# Antibody variants against RaiA

The target is ribosome-associated translation inhibitor RaiA from Bacteroidota: MDIRINPVGFSVNPVLEEFINKKFSKLEKYHDGIMSIDVTLKLEKDDHLENKLAEVHVDVKGQDVFAKKNAKTFEETVDELYDVLKRQLVRAKEKREN

The starting binder is an antibody Fv: VH: QVQLVQSGAEVKKPGASVKVSCKASGYTFTVDTMNWMRQAPGQGLEWMGWIKSYSGKTKYADKFQGRVTFTLDTSISTAYMELSRLRSDDTAVYYCARMDFRINALAYWGQGTLVTVSS VL: DVVMTQSPLSLPVTLGQPASISCRSSQSLVDDDDENVLHWYLQKPGQSPQLLIYKASNRASGVPDRFSGSGSGTDFTLKISRVEAEDVGVYYCMQTLNGTGTFGQGTKLEIK

Structure prediction before any mutation:
């Protein structure tokens, strides 16, 4: 399974990269068809409150499982996205088996 | 090197509150979960709960729910534990410890803070 | 609620001999990642606890290879192949399943 992290217009420190990789690698336990995970990190210029945006595409044998979230930190955004994607992958696996 | 330095010993009367600080250095404070434990004299370790450094979300052990509050000041890499309505059986050494997300275990511990509750 | 039970609670050992400490949980400690979230700590006299073993069998950095952990599910064992004077202290197992924490009662290791 290939995890790609694309920060748009900035650099991500290695500790955050390691956190993201470790978190999303766990998704493989909930669906055996995951081909790749593409993570795009964005800073919104209107930064009143929660301007750390992440968009995640999980390729499941050509089917796109997608979620996006924003929060005060990228770590929180990634943590929330993991929970959303986990539920979507479990649901997608259950539909295929039925 | 990762270090956790706690505030000094405290003597309190029953009914008061205490706030113990835990200052982190040598790593990115916002990535991991800070845990709090205590140990009464001559007794074992007791888990009190944690705070996620990056979100401020908390979990408290049932025994402490309603009496303990965990907070953060990320600008100075410091976590706080406040315990209210102190009783004599709250006399203990209080520890902070960092959960390392790479191994999911409490890899680094503070030196401990003795809190004595007596009249 | 996960209950953690250690045995023995007191463990006198002759220098150079092996020691073994048992830890049992009221429920399986296998998490969503199929890992046993059971850890071992040593608290030497007058010191903070230090991590010895994480996830049942992995030695923490700087821990001598005479320490080993084994077990899975509900039954776990910490072994010291040859006890040294510096191993004196109280040993705790701890579970971290589902964002909770529970320590065992502790096992006091002493040189007899």

Binder residues are marked HC (heavy chain) or LC (light chain), and residues with neither mark belong to the target. Numbering runs sequentially along each chain and follows no antibody scheme.

The site is mostly helical. Val15 and Phe19 offer a nonpolar surface, Glu18, Glu75, Glu76 and Asp79 supply negative charge, and Lys22, Lys26, Lys29 and Lys86 supply positive charge. All structures and binding outcomes here are computed, not measured. Each variant is built on the running best, initially the starting design, and compared with it.

## CDR-H2 and CDR-L1

In which direction does HC S55Y + LC D33W shift affinity? Downward; predicted affinity drops sharply. HC Ser55 rests against Glu76, while LC Asp33 forms a salt bridge with Lys26 and a backbone hydrogen bond with Lys29. The variant cannot be placed reliably on the target. Added bulk and lost charge are both plausible causes, and this pair cannot show which mutation matters more.

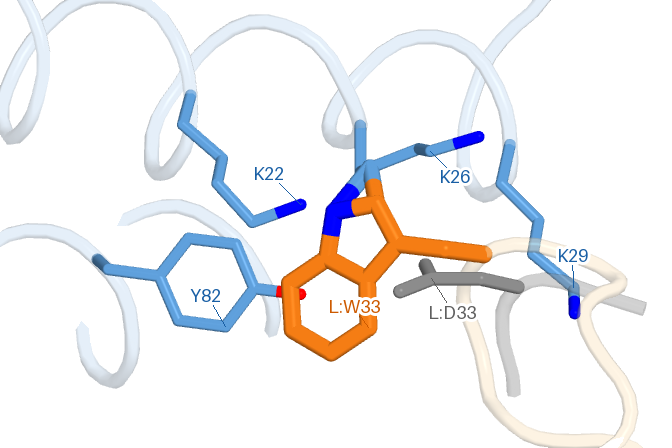
LC D33W near Lys22, Lys26, Lys29 and Tyr82, with the old side chain gray, the new one orange and target residues blue. These views use one predicted model apiece and draw its polar contacts as dashes; the discussion ignores those that don't recur across predictions.

Would LC D33E make the binder better? Probably not; predicted binding looks unchanged. The longer acid still touches Lys26, but its salt bridge moves to Lys22 and the contacts with Lys29 disappear. This seems an even trade, and the starting design stays.

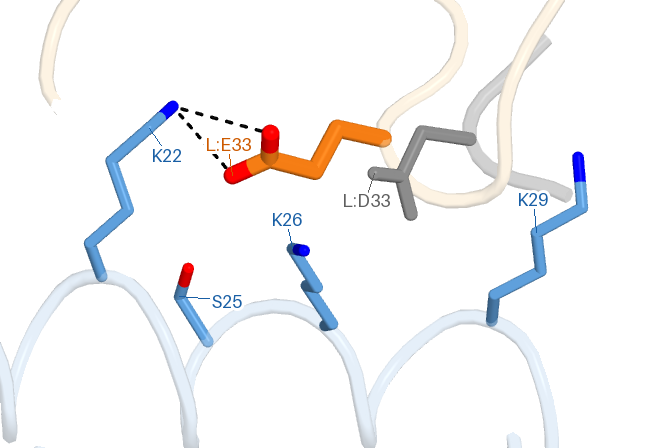
LC D33E beside Lys22, Ser25, Lys26 and Lys29.

## Around CDR-H3

Imagine a variant that differs only by HC R102Y. How would its affinity compare? It is predicted to be lower. HC Arg102 lies against Glu18 and forms a salt bridge with it. Neutral tyrosine cannot pair charges this way, which may explain the loss, although its own contacts are uncertain.

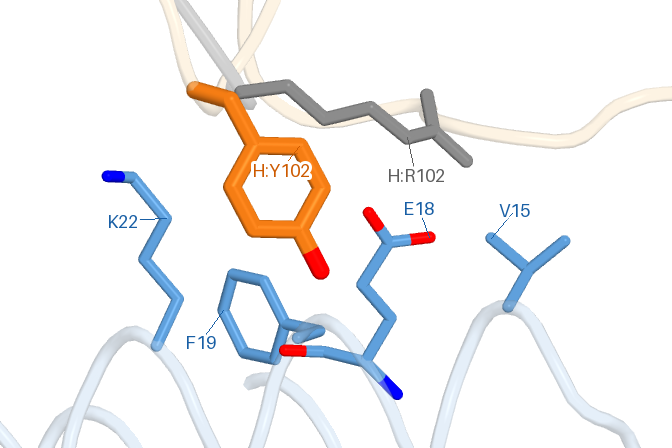
HC R102Y, laid onto the earlier design's pose, near Val15, Glu18, Phe19 and Lys22.

Which way does HC F101D move affinity? Downward; affinity likely drops. The ring of HC Phe101 nestles against Glu18, Phe19 and Lys22. No dependable binding geometry emerges for the variant, but aspartate offers little nonpolar surface and would bring a negative charge close to Glu18.

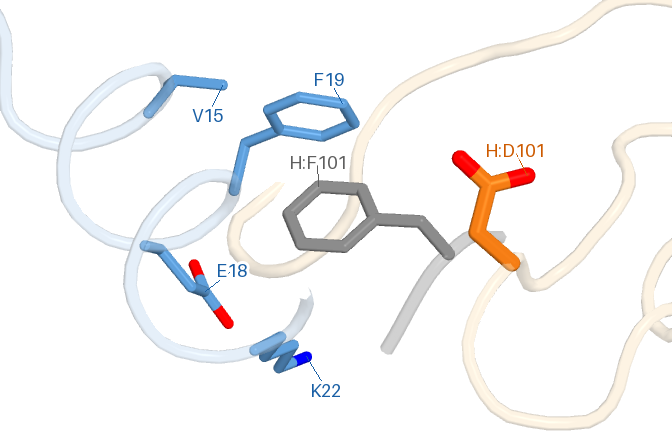
HC F101D among Val15, Glu18, Phe19 and Lys22.

Would HC R102A + LC D33W improve the binder? Probably not; predicted binding is weaker. The mutations remove the charges that pair with Glu18 and Lys26, and the variant's placement is unresolved. Losing those salt bridges is a reasonable explanation, though the effects cannot be separated.

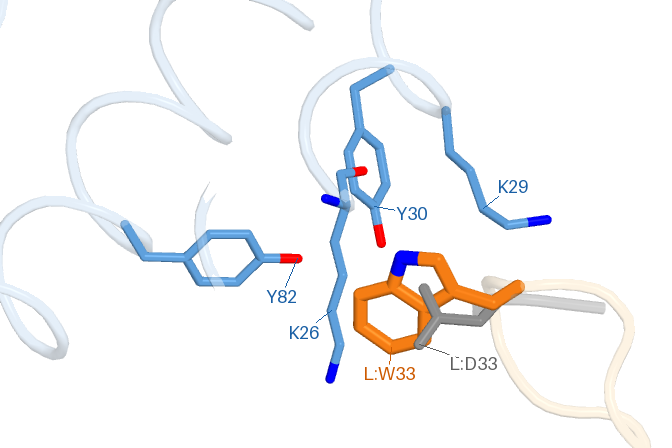
LC D33W, laid onto the earlier design's pose, near Lys26, Lys29, Tyr30 and Tyr82.

Suppose the only mutation is HC N104E. How does affinity compare? It is predicted to be higher. HC Asn104 in CDR-H3 only grazes Lys26, whereas glutamate forms a salt bridge with it. Extra reach and a negative charge appear to turn a marginal contact into a useful one. This variant becomes the running best.

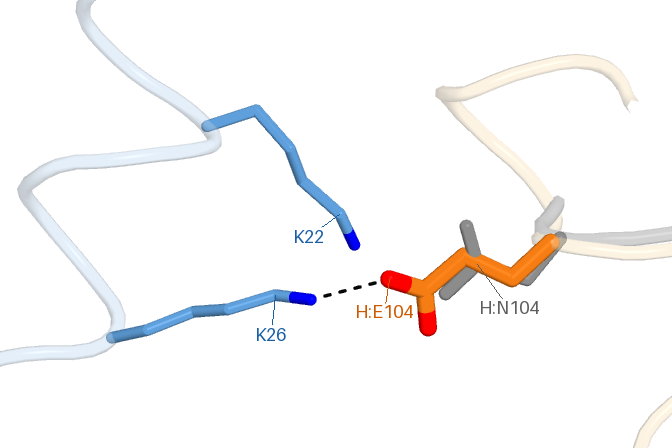
HC N104E beside Lys22 and Lys26.

## CDR-H1 and CDR-H2 near Glu75

In which direction does HC T28Y + HC Y54N shift affinity? Neither; predicted affinity is about the same. HC Thr28 touches Val15, and tyrosine extends that contact to Asn13, Leu16 and Glu75, with a hydrogen bond to Glu75. Meanwhile, HC Asn54 keeps the hydrogen bonds to Thr73 and Asp79 and still touches Glu75 and Glu76, but loses the ring's packing against Phe19 and Asp79. A gain may offset a loss, or both changes may matter little. Neither is carried forward.

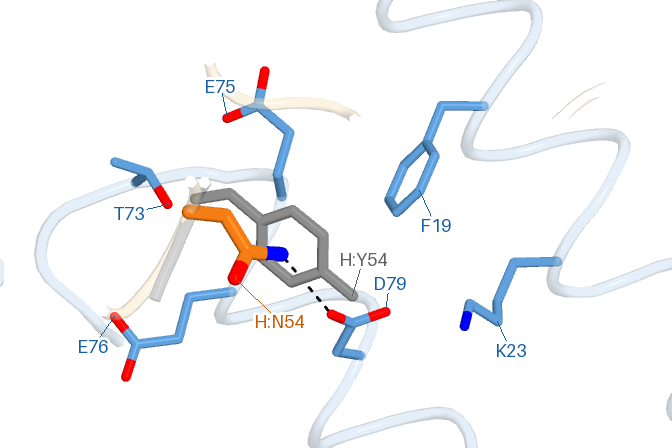
HC Y54N with Phe19, Thr73, Glu75, Glu76 and Asp79.

Would HC T28R make the binder better? Probably not; it looks unchanged in the prediction. Arginine keeps the Val15 contact and adds a salt bridge with Glu75, and elsewhere LC Asp32 comes to rest against Tyr30. The added contacts bring no evident benefit, perhaps because fixing a flexible, well-solvated side chain in place has a cost. HC Thr28 stays.

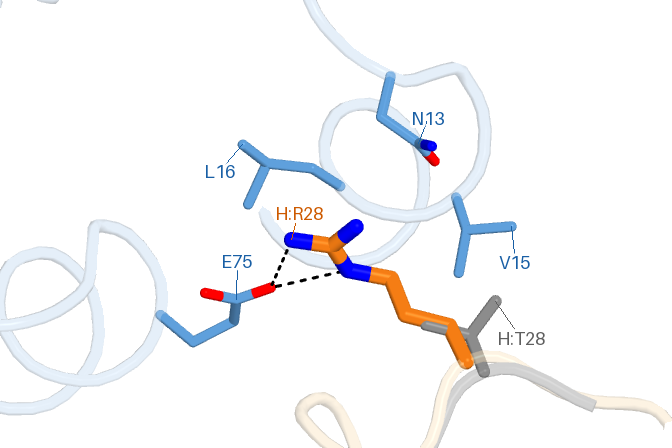
HC T28R near Asn13, Val15, Leu16 and Glu75.

## CDR-L1 at Lys26

Imagine LC D33E on the running best, which now carries HC Glu104. How would affinity compare? It is predicted to be higher. Glutamate keeps the Lys26 salt bridge and the backbone hydrogen bond with Lys29, adds packing against Lys29 and reaches Tyr82 with a hydrogen bond. Its neighbor LC Asp34 loses a salt bridge with Lys29. The same mutation is neutral in the starting design, where it pairs with Lys22, so its value seems to depend on its surroundings. The variant becomes the running best.

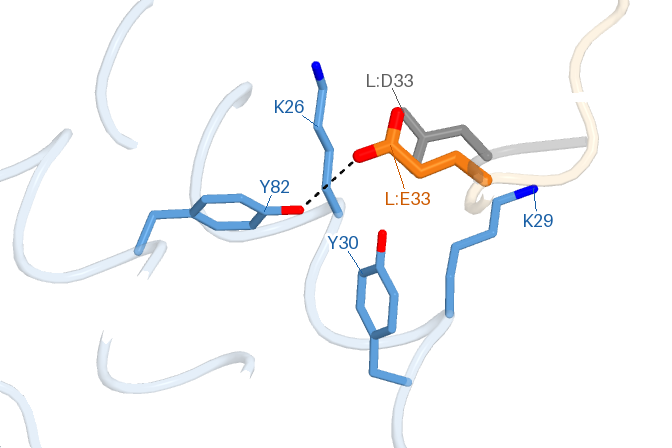
LC D33E with Lys26, Lys29, Tyr30 and Tyr82.

Which way does LC E33R shift affinity? Downward; predicted affinity falls. Arginine lies along Lys26, Lys29 and Tyr30, but the salt bridge and hydrogen bonds are gone, and its positive charge sits near Lys26. Packing apparently cannot make up for exchanging attraction for repulsion.

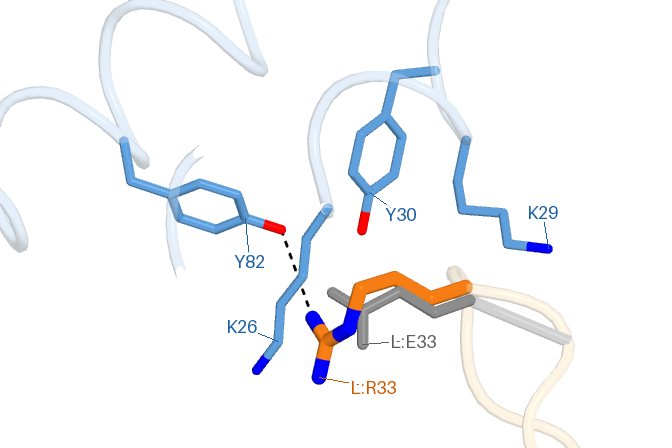
LC E33R with Lys26, Lys29, Tyr30 and Tyr82.

## The heavy-chain face

Would HC T28F improve the binder? Probably not; modelled binding is about the same. Phenylalanine touches only Val15, just as threonine does, so the larger side chain finds no new partner and is not kept.

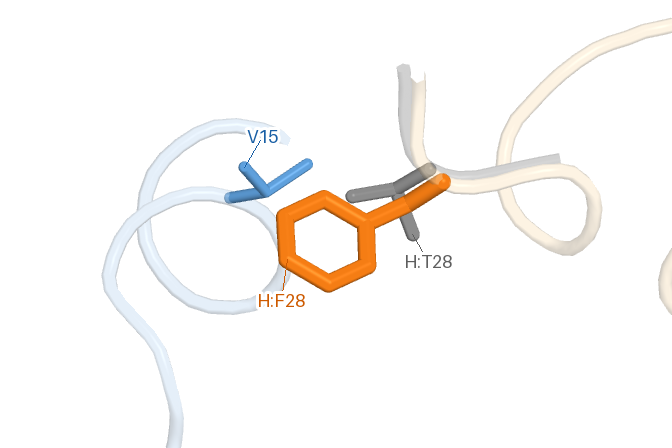
HC T28F beside Val15.

Picture the running best with HC S55Y alone. How would its affinity compare? It is expected to be lower. Tyrosine keeps serine's contact with Glu76 and adds packing and a hydrogen bond with Asp79. These contacts do not explain the decline. One possibility is crowding around Asp79, which HC Lys52 and HC Tyr54 already engage.

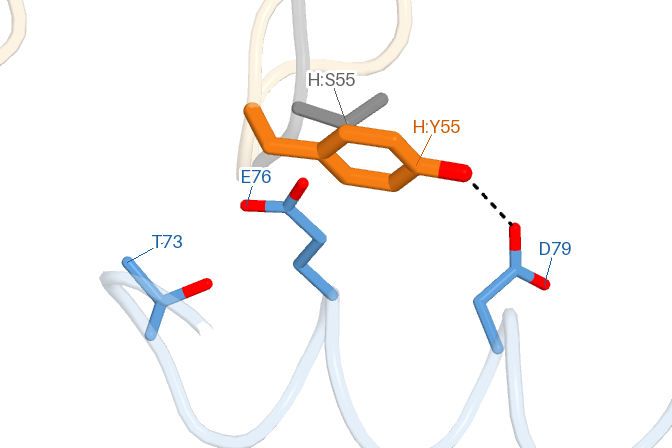
HC S55Y near Thr73, Glu76 and Asp79.

In which direction does HC F101P move affinity? Downward; the predicted loss is large. Proline removes the aromatic ring that meets Glu18, Phe19 and Lys22, and the variant has no trustworthy bound arrangement. Since aspartate also fares poorly here, the ring probably matters, and proline may additionally distort the CDR-H3 backbone.

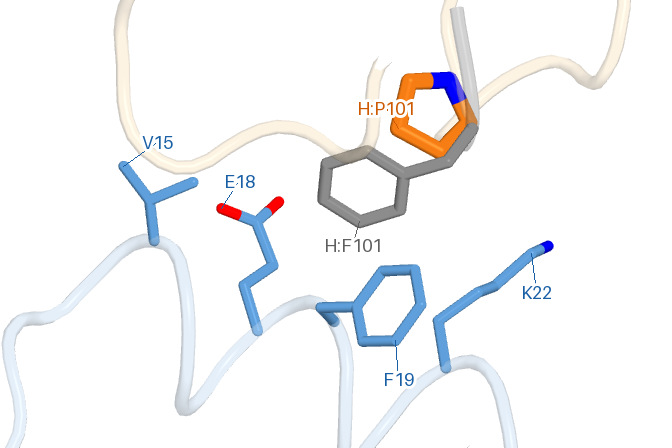
HC F101P, laid onto the earlier design's pose, among Val15, Glu18, Phe19 and Lys22.

Would HC K52Q + HC R102Y make the binder better? Probably not; predicted binding is far weaker. In the running best, HC Lys52 forms a salt bridge with Asp79, and HC Arg102 pairs with Glu18 while making a backbone hydrogen bond with Lys22. Both positive charges are removed, and the new contacts cannot be assigned reliably. HC R102Y is unfavorable alone in the starting design, but the share due to HC K52Q is unknown.

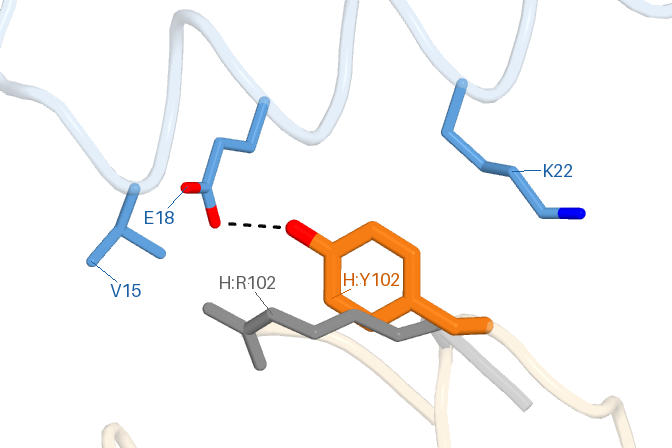
HC R102Y near Val15, Glu18 and Lys22.

Suppose the only difference is HC V31I. How does affinity compare? It is predicted to be roughly unchanged. At this CDR-H1 position, both valine and isoleucine touch Val15, Phe19 and Glu75. Nearby, HC Thr30 loses its hydrogen bond to Glu75. The extra carbon seems tolerated without net benefit, so HC Val31 stays.

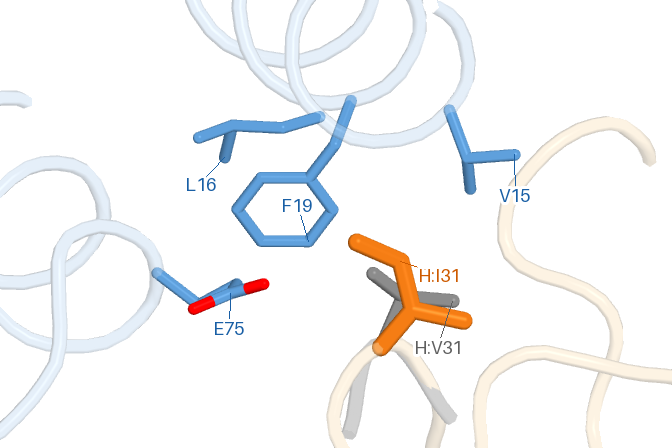
HC V31I among Val15, Leu16, Phe19 and Glu75.

## Asp79, Lys29 and Tyr30

Which way does HC K52R + LC D34Y shift affinity? Upward; predicted affinity rises. In CDR-H2, arginine gives up lysine's salt bridge and only brushes Asp79. In CDR-L1, LC Asp34 has no consistent target contact, whereas tyrosine settles against Lys29 and Tyr30. LC Glu35 also gains a salt bridge with Lys29, while HC Thr30 loses its hydrogen bond to Glu75. The new contacts lie on the light chain, but neither mutation is tested alone. Both enter the running best.

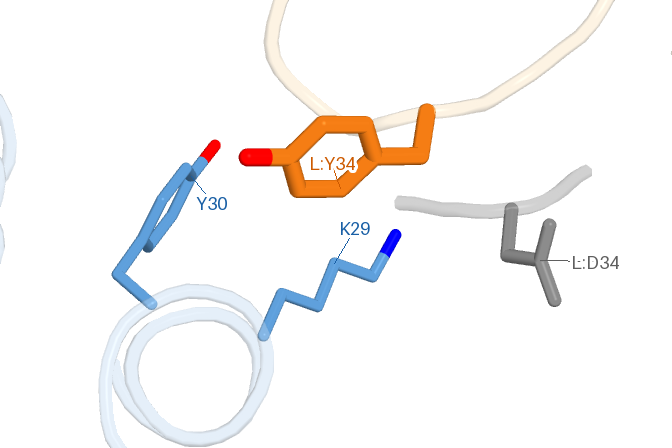
LC D34Y beside Lys29 and Tyr30.

Would LC Y34L improve the binder? Probably not; it is predicted to bind less well. Leucine loses tyrosine's packing against Lys29 and Tyr30 and finds no lasting contact of its own. This suggests that the reach and flat face of the ring matter here, and that nonpolar character alone is insufficient. LC Tyr34 stays.

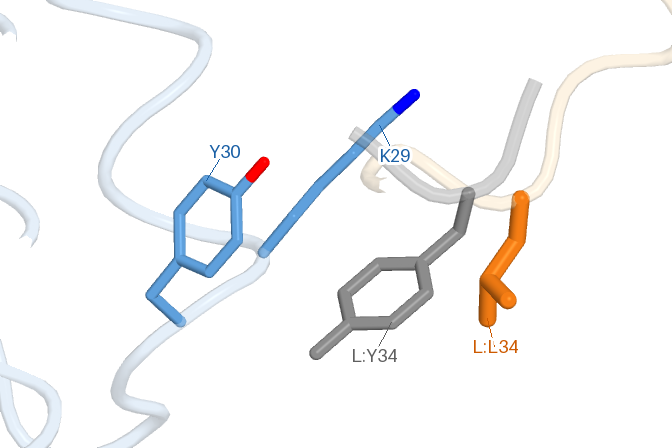
LC Y34L beside Lys29 and Tyr30.

## The whole interface

The best design overall carries HC K52R + HC N104E + LC D33E + LC D34Y: VH: QVQLVQSGAEVKKPGASVKVSCKASGYTFTVDTMNWMRQAPGQGLEWMGWIRSYSGKTKYADKFQGRVTFTLDTSISTAYMELSRLRSDDTAVYYCARMDFRIEALAYWGQGTLVTVSS VL: DVVMTQSPLSLPVTLGQPASISCRSSQSLVDDEYENVLHWYLQKPGQSPQLLIYKASNRASGVPDRFSGSGSGTDFTLKISRVEAEDVGVYYCMQTLNGTGTFGQGTKLEIK

It is predicted to bind far better than the starting design, with moderate confidence in the modelled interface.

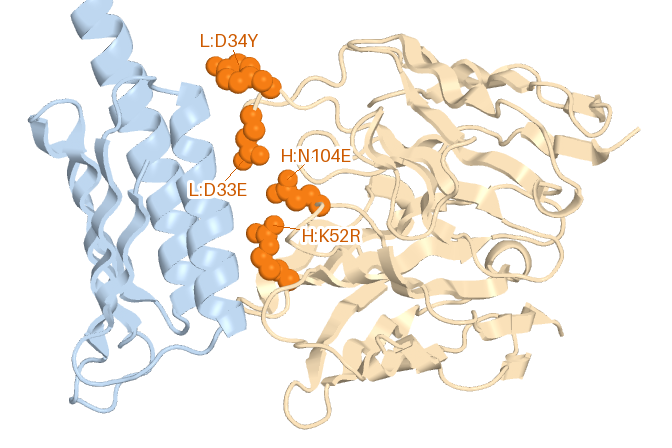
The whole final complex, with the target pale blue, the binder pale orange and side chains that differ from the start as orange spheres.

## What RaiA wants from a binder

In CDR-H3, the predictions favor an aromatic ring at HC 101 against Glu18, Phe19 and Lys22, and arginine at HC 102 to pair with Glu18. Around Lys26 they favor long acidic side chains: glutamate at HC 104 and, with that in place, at LC 33, which also reaches Tyr82. Tyrosine is preferred to leucine at LC 34, against Lys29 and Tyr30. LC Asp32 and LC Glu35 pair with Lys86 and Lys29 in the model, although neither is varied.

HC Val31 and HC Tyr54 cover the surface around Phe19 and Glu75. Larger side chains at HC 28 or HC 31 bring no predicted gain, and small serine is preferred to tyrosine at HC 55. The needs of HC 52 and HC 54 remain open, because each changes only alongside another mutation.

The predictions argue against aspartate or proline at HC 101, removing the charge at HC 102, and a positive charge at LC 33. Tryptophan at LC 33 is also suspect, though it appears only in paired mutations. Overall, they favor keeping the aromatic packing and meeting Glu18 and Lys26 with opposite charges over simply adding contacts.